Tuning a nanobody against cfp10A

The target is the bacterial 9.5 kDa culture filtrate antigen cfp10A: MSVTVSIPTIMRGLTGGEKRVQAEGATLSALIENLDANHPGLAERLLKDGKLNRFVNIYVDDEDVRFAGGLAAEVPEGASVTILPAVAGGAPDLR

The binder is a nanobody, which starts as: EVQLVESGGGLVQAGGSLRLSCVASGITIENDAMAWYRQPPGNERDWVATIYKETTKYADSVKGRFTVSRDNAKNTLYLQMNSLEPEDTATYYCWDTTKFIWGQGTLVTVSS

Predicted complex (target, then binder):
């Protein structure tokens, strides 16, 4: 039931340095809640005012969730979820 | 204007100590996940330490030697670095994980 979530460098301080973590949830919103329960602080960085944060992009099996239902996007069993930075505020070298 | 300004870097002998400061202006950092990163010469920027609410976390390479803290009255994040090694040589950056803001960095050079 769990999926692998890839964590960008700029958020690894919230996962204790882990590049990949396991999470559960049939939708992106449920997955984010599960991520935050296990790694407190992640939801605040992934969401802003109840919407996906403009500074991150999230992919489920290489599909940008913004084109697949946003927070309601389905997360199939065994999917790979990737979180990437979209825009670095003032700092040019976020990789 | 919003900025994070690091200070306290410099040249230090192996085994020595330094305390880095990151003063925030234009924002309040009290409720944010604040972090230190470092970029060794010729390498990518790596996570060092994070403080969020009552929790601190550290990269394995610095555990037991480095301590992150903050003073909310001064709106300042600190990194106490003890038992420094040449491998700790890097530019150290303050990062506001909540607001996605980097400081400009402060250079730490550890010589043998």
């Amino acid at each position: 039931m769990s999926v692998t979530v890839s964590i960008p460098t700029i958020m690894r301080g919230l996962t204790g340095g882990e590049k990949r973590v396991q999470a559960e949830g049939a939708t992106l919103s449920a997955l984010i809640e599960n991520l935050d329960a296990n790694h407190p602080g992640l939801a605040e960085r992934l969401l802003k005012d109840g919407k996906l944060n403009r500074f991150v992009n999230i992919y489920v099996d290489d599909e940008d969730v913004r084109f697949a239902g946003g927070l309601a996007a389905e997360v199939p069993e065994g999917a790979s979820v990737t979180i990437l930075p979209a825009v670095a505020g003032g700092a040019p070298d976020l990789r | 204007e919003v900025q994070l300004v690091e200070s306290g870097g410099g040249l230090v002998q192996a085994g020595g100590s330094l305390r880095l400061s990151c003063v925030a202006s234009g924002i309040t950092i009290e409720n944010d996940a604040m972090a230190w990163y470092r970029q060794p010469p010729g390498n990518e920027r790596d996570w060092v330490a994070t403080i969020y609410k009552e929790t601190t976390k550290y990269a394995d390479s610095v555990k037991g030697r480095f301590t992150v803290s903050r003073d909310n009255a001064k709106n300042t994040l600190y990194l106490q670095m003890n038992s420094l090694e040449p491998e700790d040589t890097a530019t150290y950056y303050c990062w506001d994980t909540t607001k996605f803001i980097w400081g400009q960095g402060t250079l730490v050079t550890v010589s043998s």

The site includes the target's helical residues Thr9 to Thr15, Glu44 and Arg45, along with nearby loops. Numbering is sequential along each chain, not by an antibody scheme. All structures and binding effects here are computed, not measured.

Each variant is compared with the parent sequence, meaning the best design so far. The starting nanobody cannot be placed reliably on the target. Substitutions always refer to the binder.

Problem: Would Lys57Tyr + Phe100Leu likely weaken the binder's hold?

Solution: Yes, the predicted hold weakens. CDR2 trades a charge for a ring while CDR3 loses a ring. Without a reliable pose, neither can be singled out.

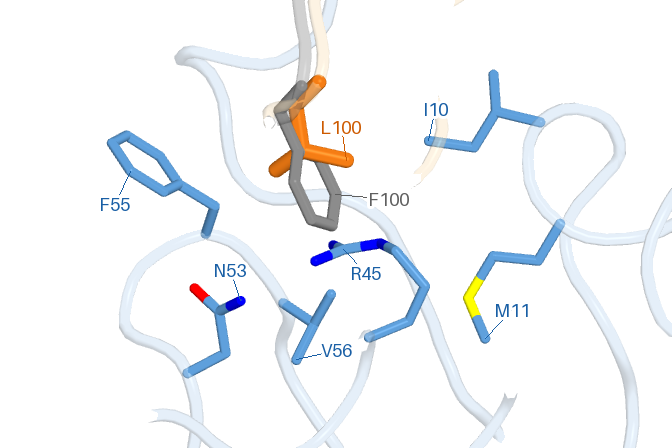
Phe100Leu near target Ile10, Arg45 and Phe55, with the old side chain gray, the new one orange and target residues blue. Each close-up shows one of several predicted models, with close polar atoms joined by dashes; some don't hold up in repeat predictions, and the text doesn't count them.

Problem: If the parent sequence acquires Thr50Ser, which way would binding move?

Solution: Probably nowhere. Removing a methyl group in CDR2 keeps the hydroxyl and leaves the pose unresolved.

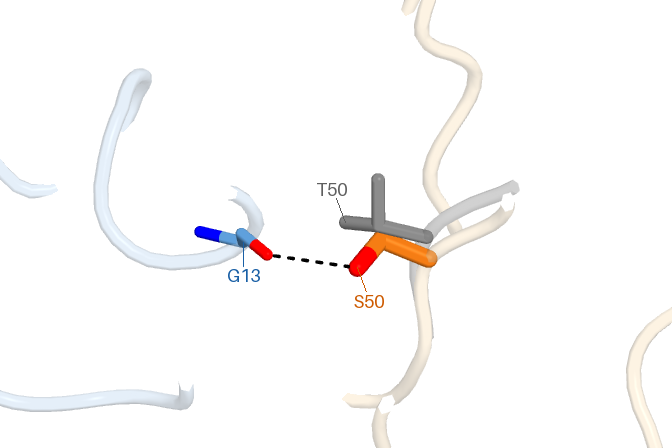
Thr50Ser near target Gly13.

Problem: Can Ala33Ser + Phe100Ile be regarded as beneficial?

Solution: No, the pair is predicted to be detrimental. It adds a hydroxyl in CDR1 and removes the CDR3 ring, but the pose is too uncertain to apportion the loss.

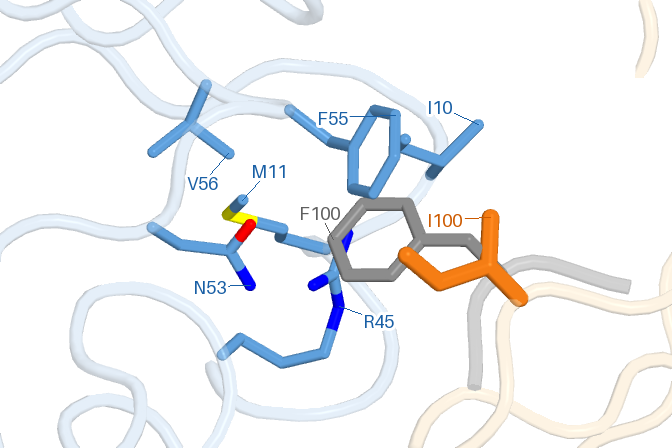
Phe100Ile near target Ile10, Arg45 and Phe55.

Problem: What is the expected affinity change for Ala33Gly?

Solution: A predicted decrease. Glycine may make CDR1 more flexible, though there are no dependable contacts to consult.

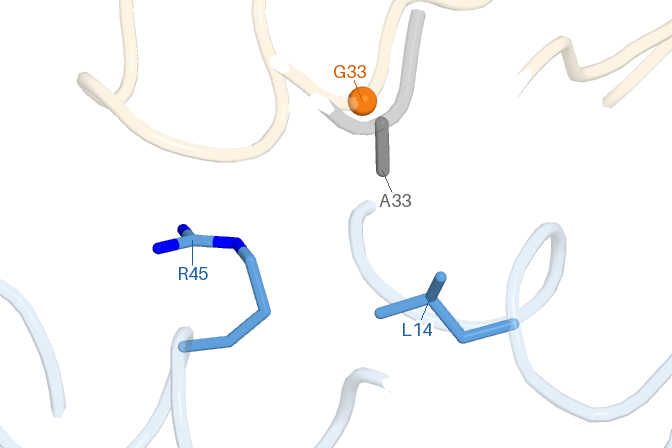
Ala33Gly near target Leu14 and Arg45.

Problem: Is Ile101Leu likely to compromise the hold?

Solution: No, it probably stays the same. The new CDR3 leucine makes no consistent contact with the target.

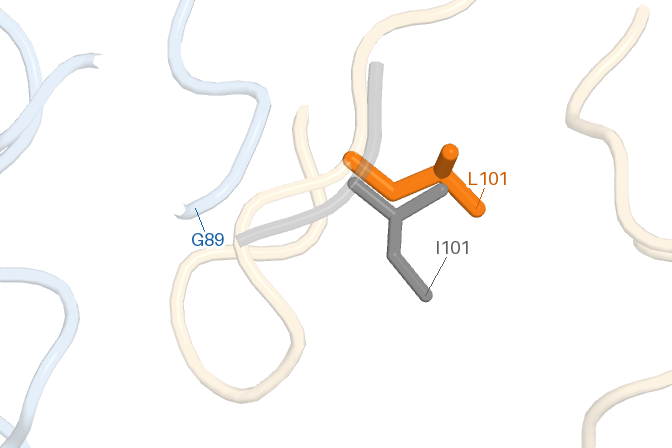
Ile101Leu near target Gly89.

Problem: Suppose the parent sequence takes Ile101Val. Where does binding go?

Solution: It is predicted to stay flat, with placement still uncertain. Position 101 seems to tolerate similar aliphatic side chains.

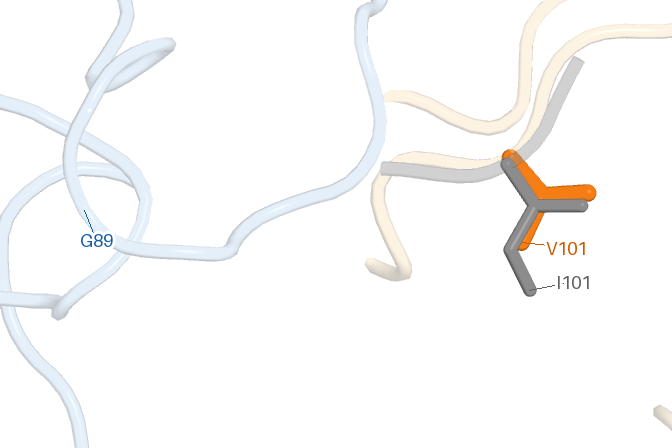
Ile101Val near target Gly89.

Problem: Does Lys57Glu + Trp95Phe help engage the target?

Solution: No, computed binding falls. A CDR2 charge is reversed and a CDR3 ring shrinks, and the unresolved pose cannot show which matters.

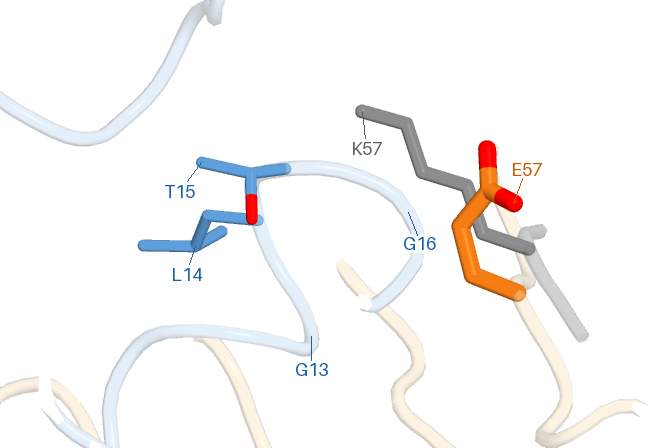
Lys57Glu near target Gly13 to Gly16.

Problem: What should Ala33Gln do to affinity?

Solution: Lower it, in the prediction. No reliable contacts explain this, but with both glycine and glutamine faring worse, alanine may be a good size here.

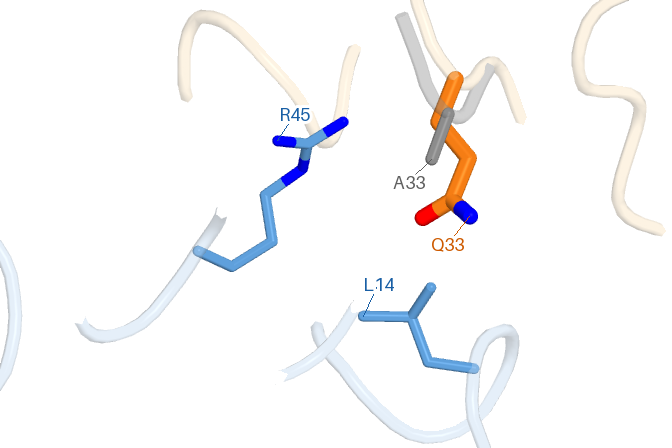
Ala33Gln near target Leu14 and Arg45.

Problem: Would Lys57Arg loosen the binder's grip?

Solution: Unlikely; the predicted grip is about the same. One long, positive side chain replaces another, and the pose remains unsettled.

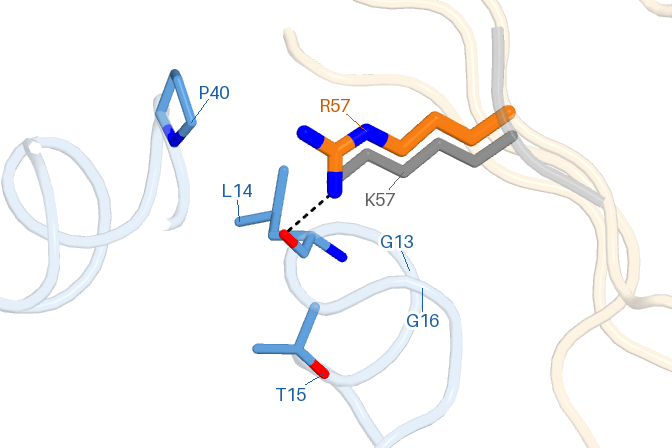
Lys57Arg near target Gly13 to Gly16 and Pro40.

Problem: With Lys57Leu, which way would binding move?

Solution: Upward, most likely. The binder now takes a definite position, with Leu57 grazing target Gly13 and Gly16. Such light contact hardly explains the gain, but this variant becomes the parent sequence.

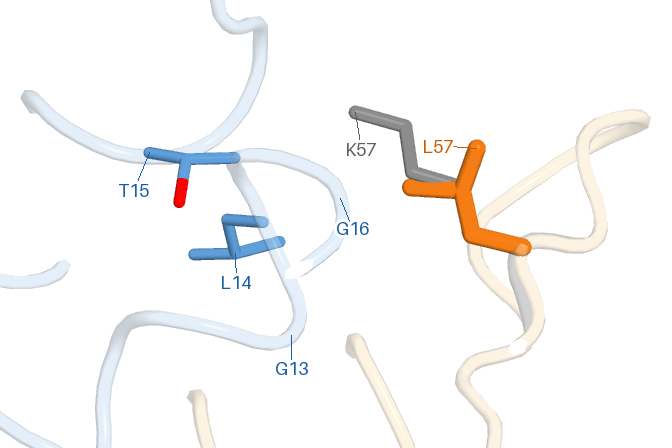
Lys57Leu near target Gly13 to Gly16.

Problem: Can Asp32Tyr be counted as beneficial?

Solution: No, it is predicted to hurt. Asp32 in CDR1 only brushes target Arg45, yet with tyrosine the pose becomes unreliable. Lost charge attraction or added bulk could be responsible.

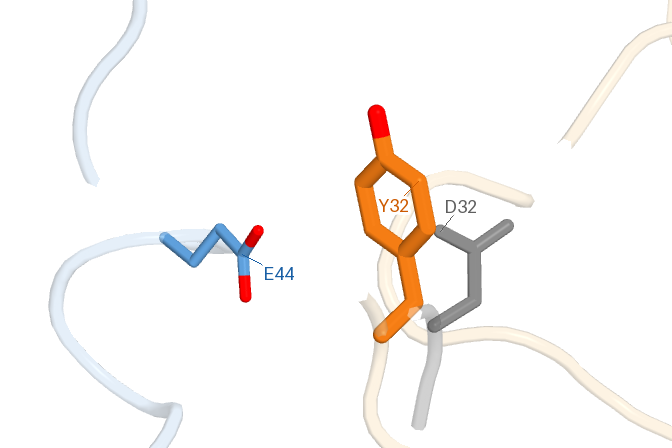
Asp32Tyr near target Glu44.

Problem: What affinity change is expected for Phe100Asn?

Solution: A large predicted decrease. Phe100 nestles against target Ile10, Met11, Arg45, Phe55 and Val56, a mostly hydrophobic patch. With asparagine, the binder has no dependable placement. A short, neutral amide presumably offers too little in exchange for that packing.

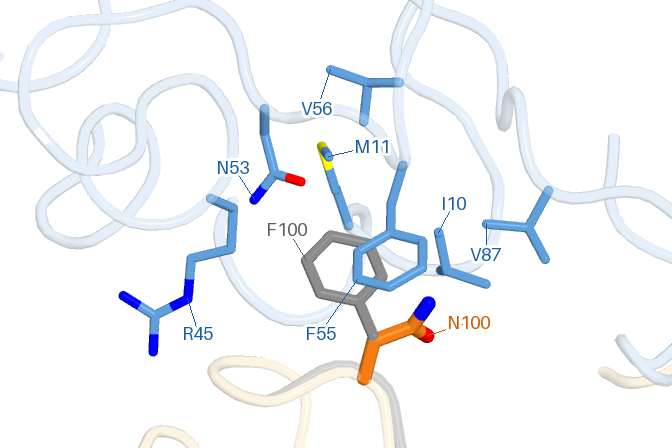
Phe100Asn, laid onto the parent's pose, near target Ile10, Met11, Arg45, Phe55 and Val56.

Problem: Would Thr98Phe likely compromise the hold?

Solution: Unlikely; the predicted hold tightens greatly. Thr98 in CDR3 lies against target Arg45 and hydrogen-bonds to it, whereas Phe98 rests on target Gly41 and Glu44. Glycine leaves the helix backbone accessible to a flat ring, and covering that surface seems to outweigh the lost bond. Phe98 is carried forward.

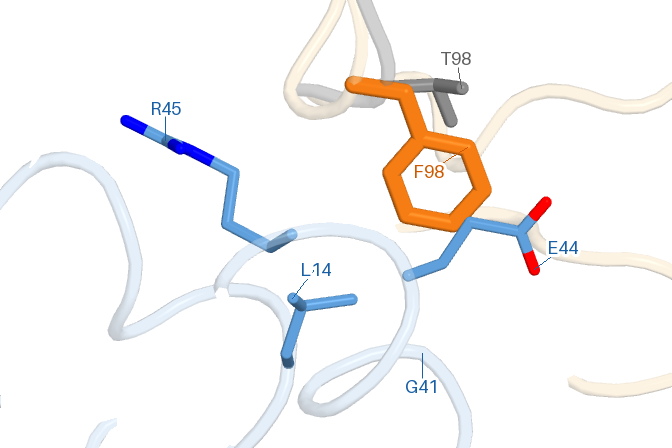
Thr98Phe near target Gly41, Glu44 and Arg45.

Problem: If the parent sequence acquires Tyr52Asn, where does binding head?

Solution: Sharply downward, most likely. Tyr52 in CDR2 lies over target Pro40 and Gly41, while the smaller asparagine only skims target Leu14 and Pro40. Binder Thr97 and the Phe98 backbone pick up target Arg45, and binder Trp102 meets target Pro92, but these contacts apparently cannot replace the ring.

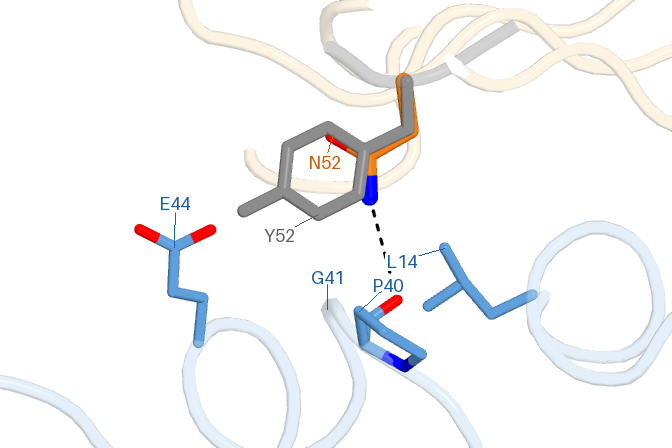
Tyr52Asn near target Leu14, Pro40 and Gly41.

Problem: Can Phe100Glu be regarded as beneficial?

Solution: Yes, predicted binding improves. Phe100 packs against target Ile10, Arg45 and Phe55. Glutamate keeps the Arg45 contact, adds a salt bridge to it and hydrogen-bonds to target Asn53. Binder Thr97 also settles against that arginine.

Unlike asparagine, glutamate has both the charge and the reach to pair with Arg45, which may repay the lost packing. The two were tried in different parents, though, so Phe98 could also matter. Glu100 is kept.

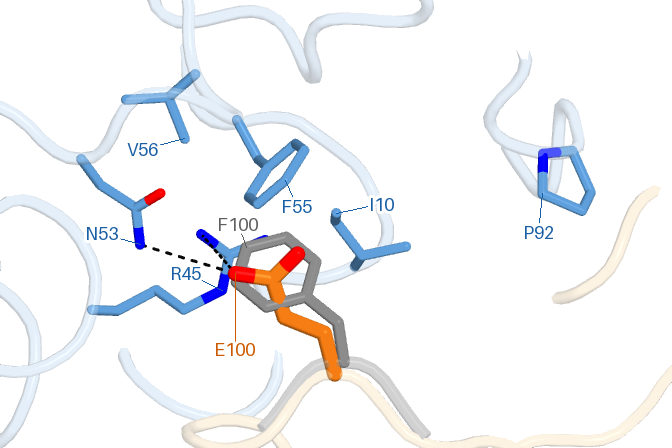
Phe100Glu near target Ile10, Arg45, Asn53 and Phe55.

Problem: What is the expected affinity change for Phe98Glu?

Solution: A steep predicted drop. The ring covering target Gly41 and Glu44 is gone, and the pose is no longer trustworthy. A carboxylate here would probably face the like charge of target Glu44, so what suits position 100 does not transfer.

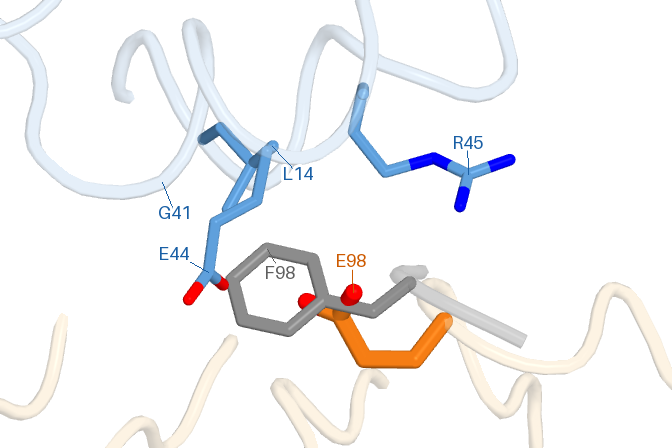
Phe98Glu near target Gly41, Glu44 and Arg45.

Problem: Is Leu57Lys likely to weaken the hold?

Solution: No, it probably stays the same. Leucine lightly touches target Gly13, Leu14 and Gly16, while lysine hydrogen-bonds to the Leu14 backbone and leans on Gly16. Binder Trp47 meanwhile loses contact with target Arg12, perhaps offsetting the new bond. The parent sequence keeps leucine.

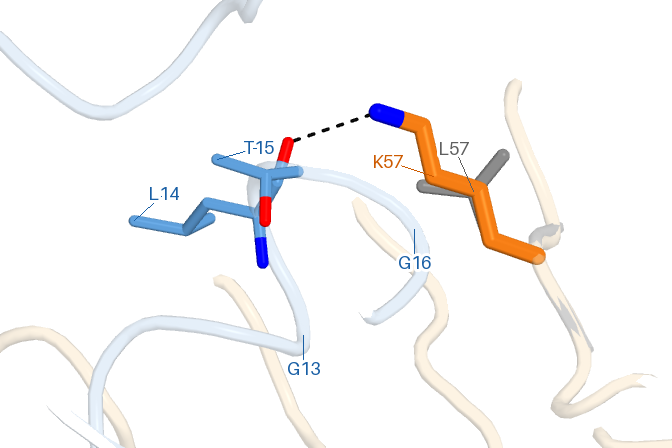
Leu57Lys near target Gly13 to Gly16.

Problem: Suppose the parent sequence acquires Leu57Lys + Trp95Tyr. Which way does binding move?

Solution: Upward, most likely. Lys57 again bonds to the target's Leu14 backbone and rests on Gly16. In CDR3, Tyr95 retains tryptophan's packing against target Ile10 but loses its hydrogen bond to that residue's backbone. Because Leu57Lys alone makes little difference, the gain points to Tyr95, by itself or together with lysine, although its contacts do not say why. Both substitutions are kept.

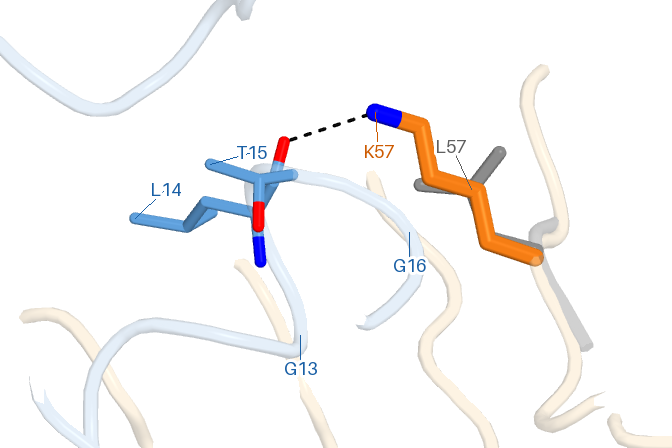
Leu57Lys, in the variant with Trp95Tyr, near target Gly13 to Gly16.

This variant is the best overall, with a confidently modelled interface and far better predicted binding than the start. Position 57 is back to lysine, so the net change is Trp95Tyr + Thr98Phe + Phe100Glu.

Its sequence is: EVQLVESGGGLVQAGGSLRLSCVASGITIENDAMAWYRQPPGNERDWVATIYKETTKYADSVKGRFTVSRDNAKNTLYLQMNSLEPEDTATYYCYDTFKEIWGQGTLVTVSS

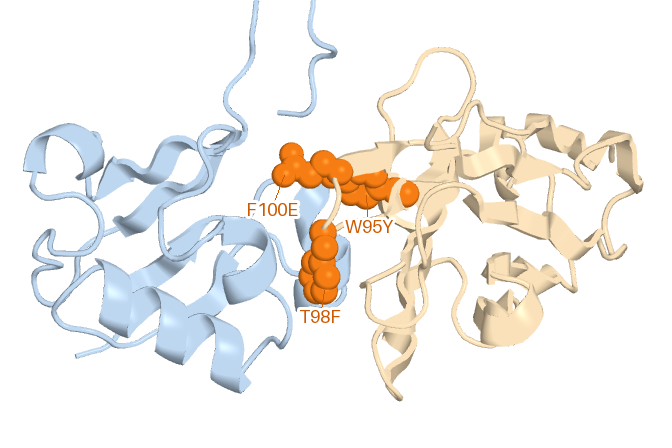
The final complex, with the target pale blue, the binder pale orange and side chains that differ from the start as orange spheres.

What does this target want? The predictions most clearly favor aromatic rings at binder positions 52 and 98, covering target Pro40, Gly41 and Glu44. They also favor glutamate at 100, pairing with target Arg45 and Asn53, and tyrosine at 95, against target Ile10. Position 57 accepts leucine or lysine in the mature interface.

Other binder residues support these in the model. Thr97 lies against target Leu14 and Arg45, and Thr50 bonds to the target's Gly13 backbone. From the framework, Tyr37 bonds to the backbone of target Thr9 and Ile10, and Trp47 covers target Arg12, Gly13, Gly16 and Gly17. Binder Glu44 forms a salt bridge with target Arg95, though it sits near the like-charged target Asp93. Of these supporting positions only 50 is varied here, so their importance is inferred from structure.

The predictions argue most strongly against asparagine at binder positions 52 or 100 and glutamate at 98. They also disfavor tyrosine at 32 and glycine or glutamine at 33. Overall, they favor rings over the target's exposed proline and glycine, and negative charge where it can reach Arg45 while staying clear of the target's Glu44.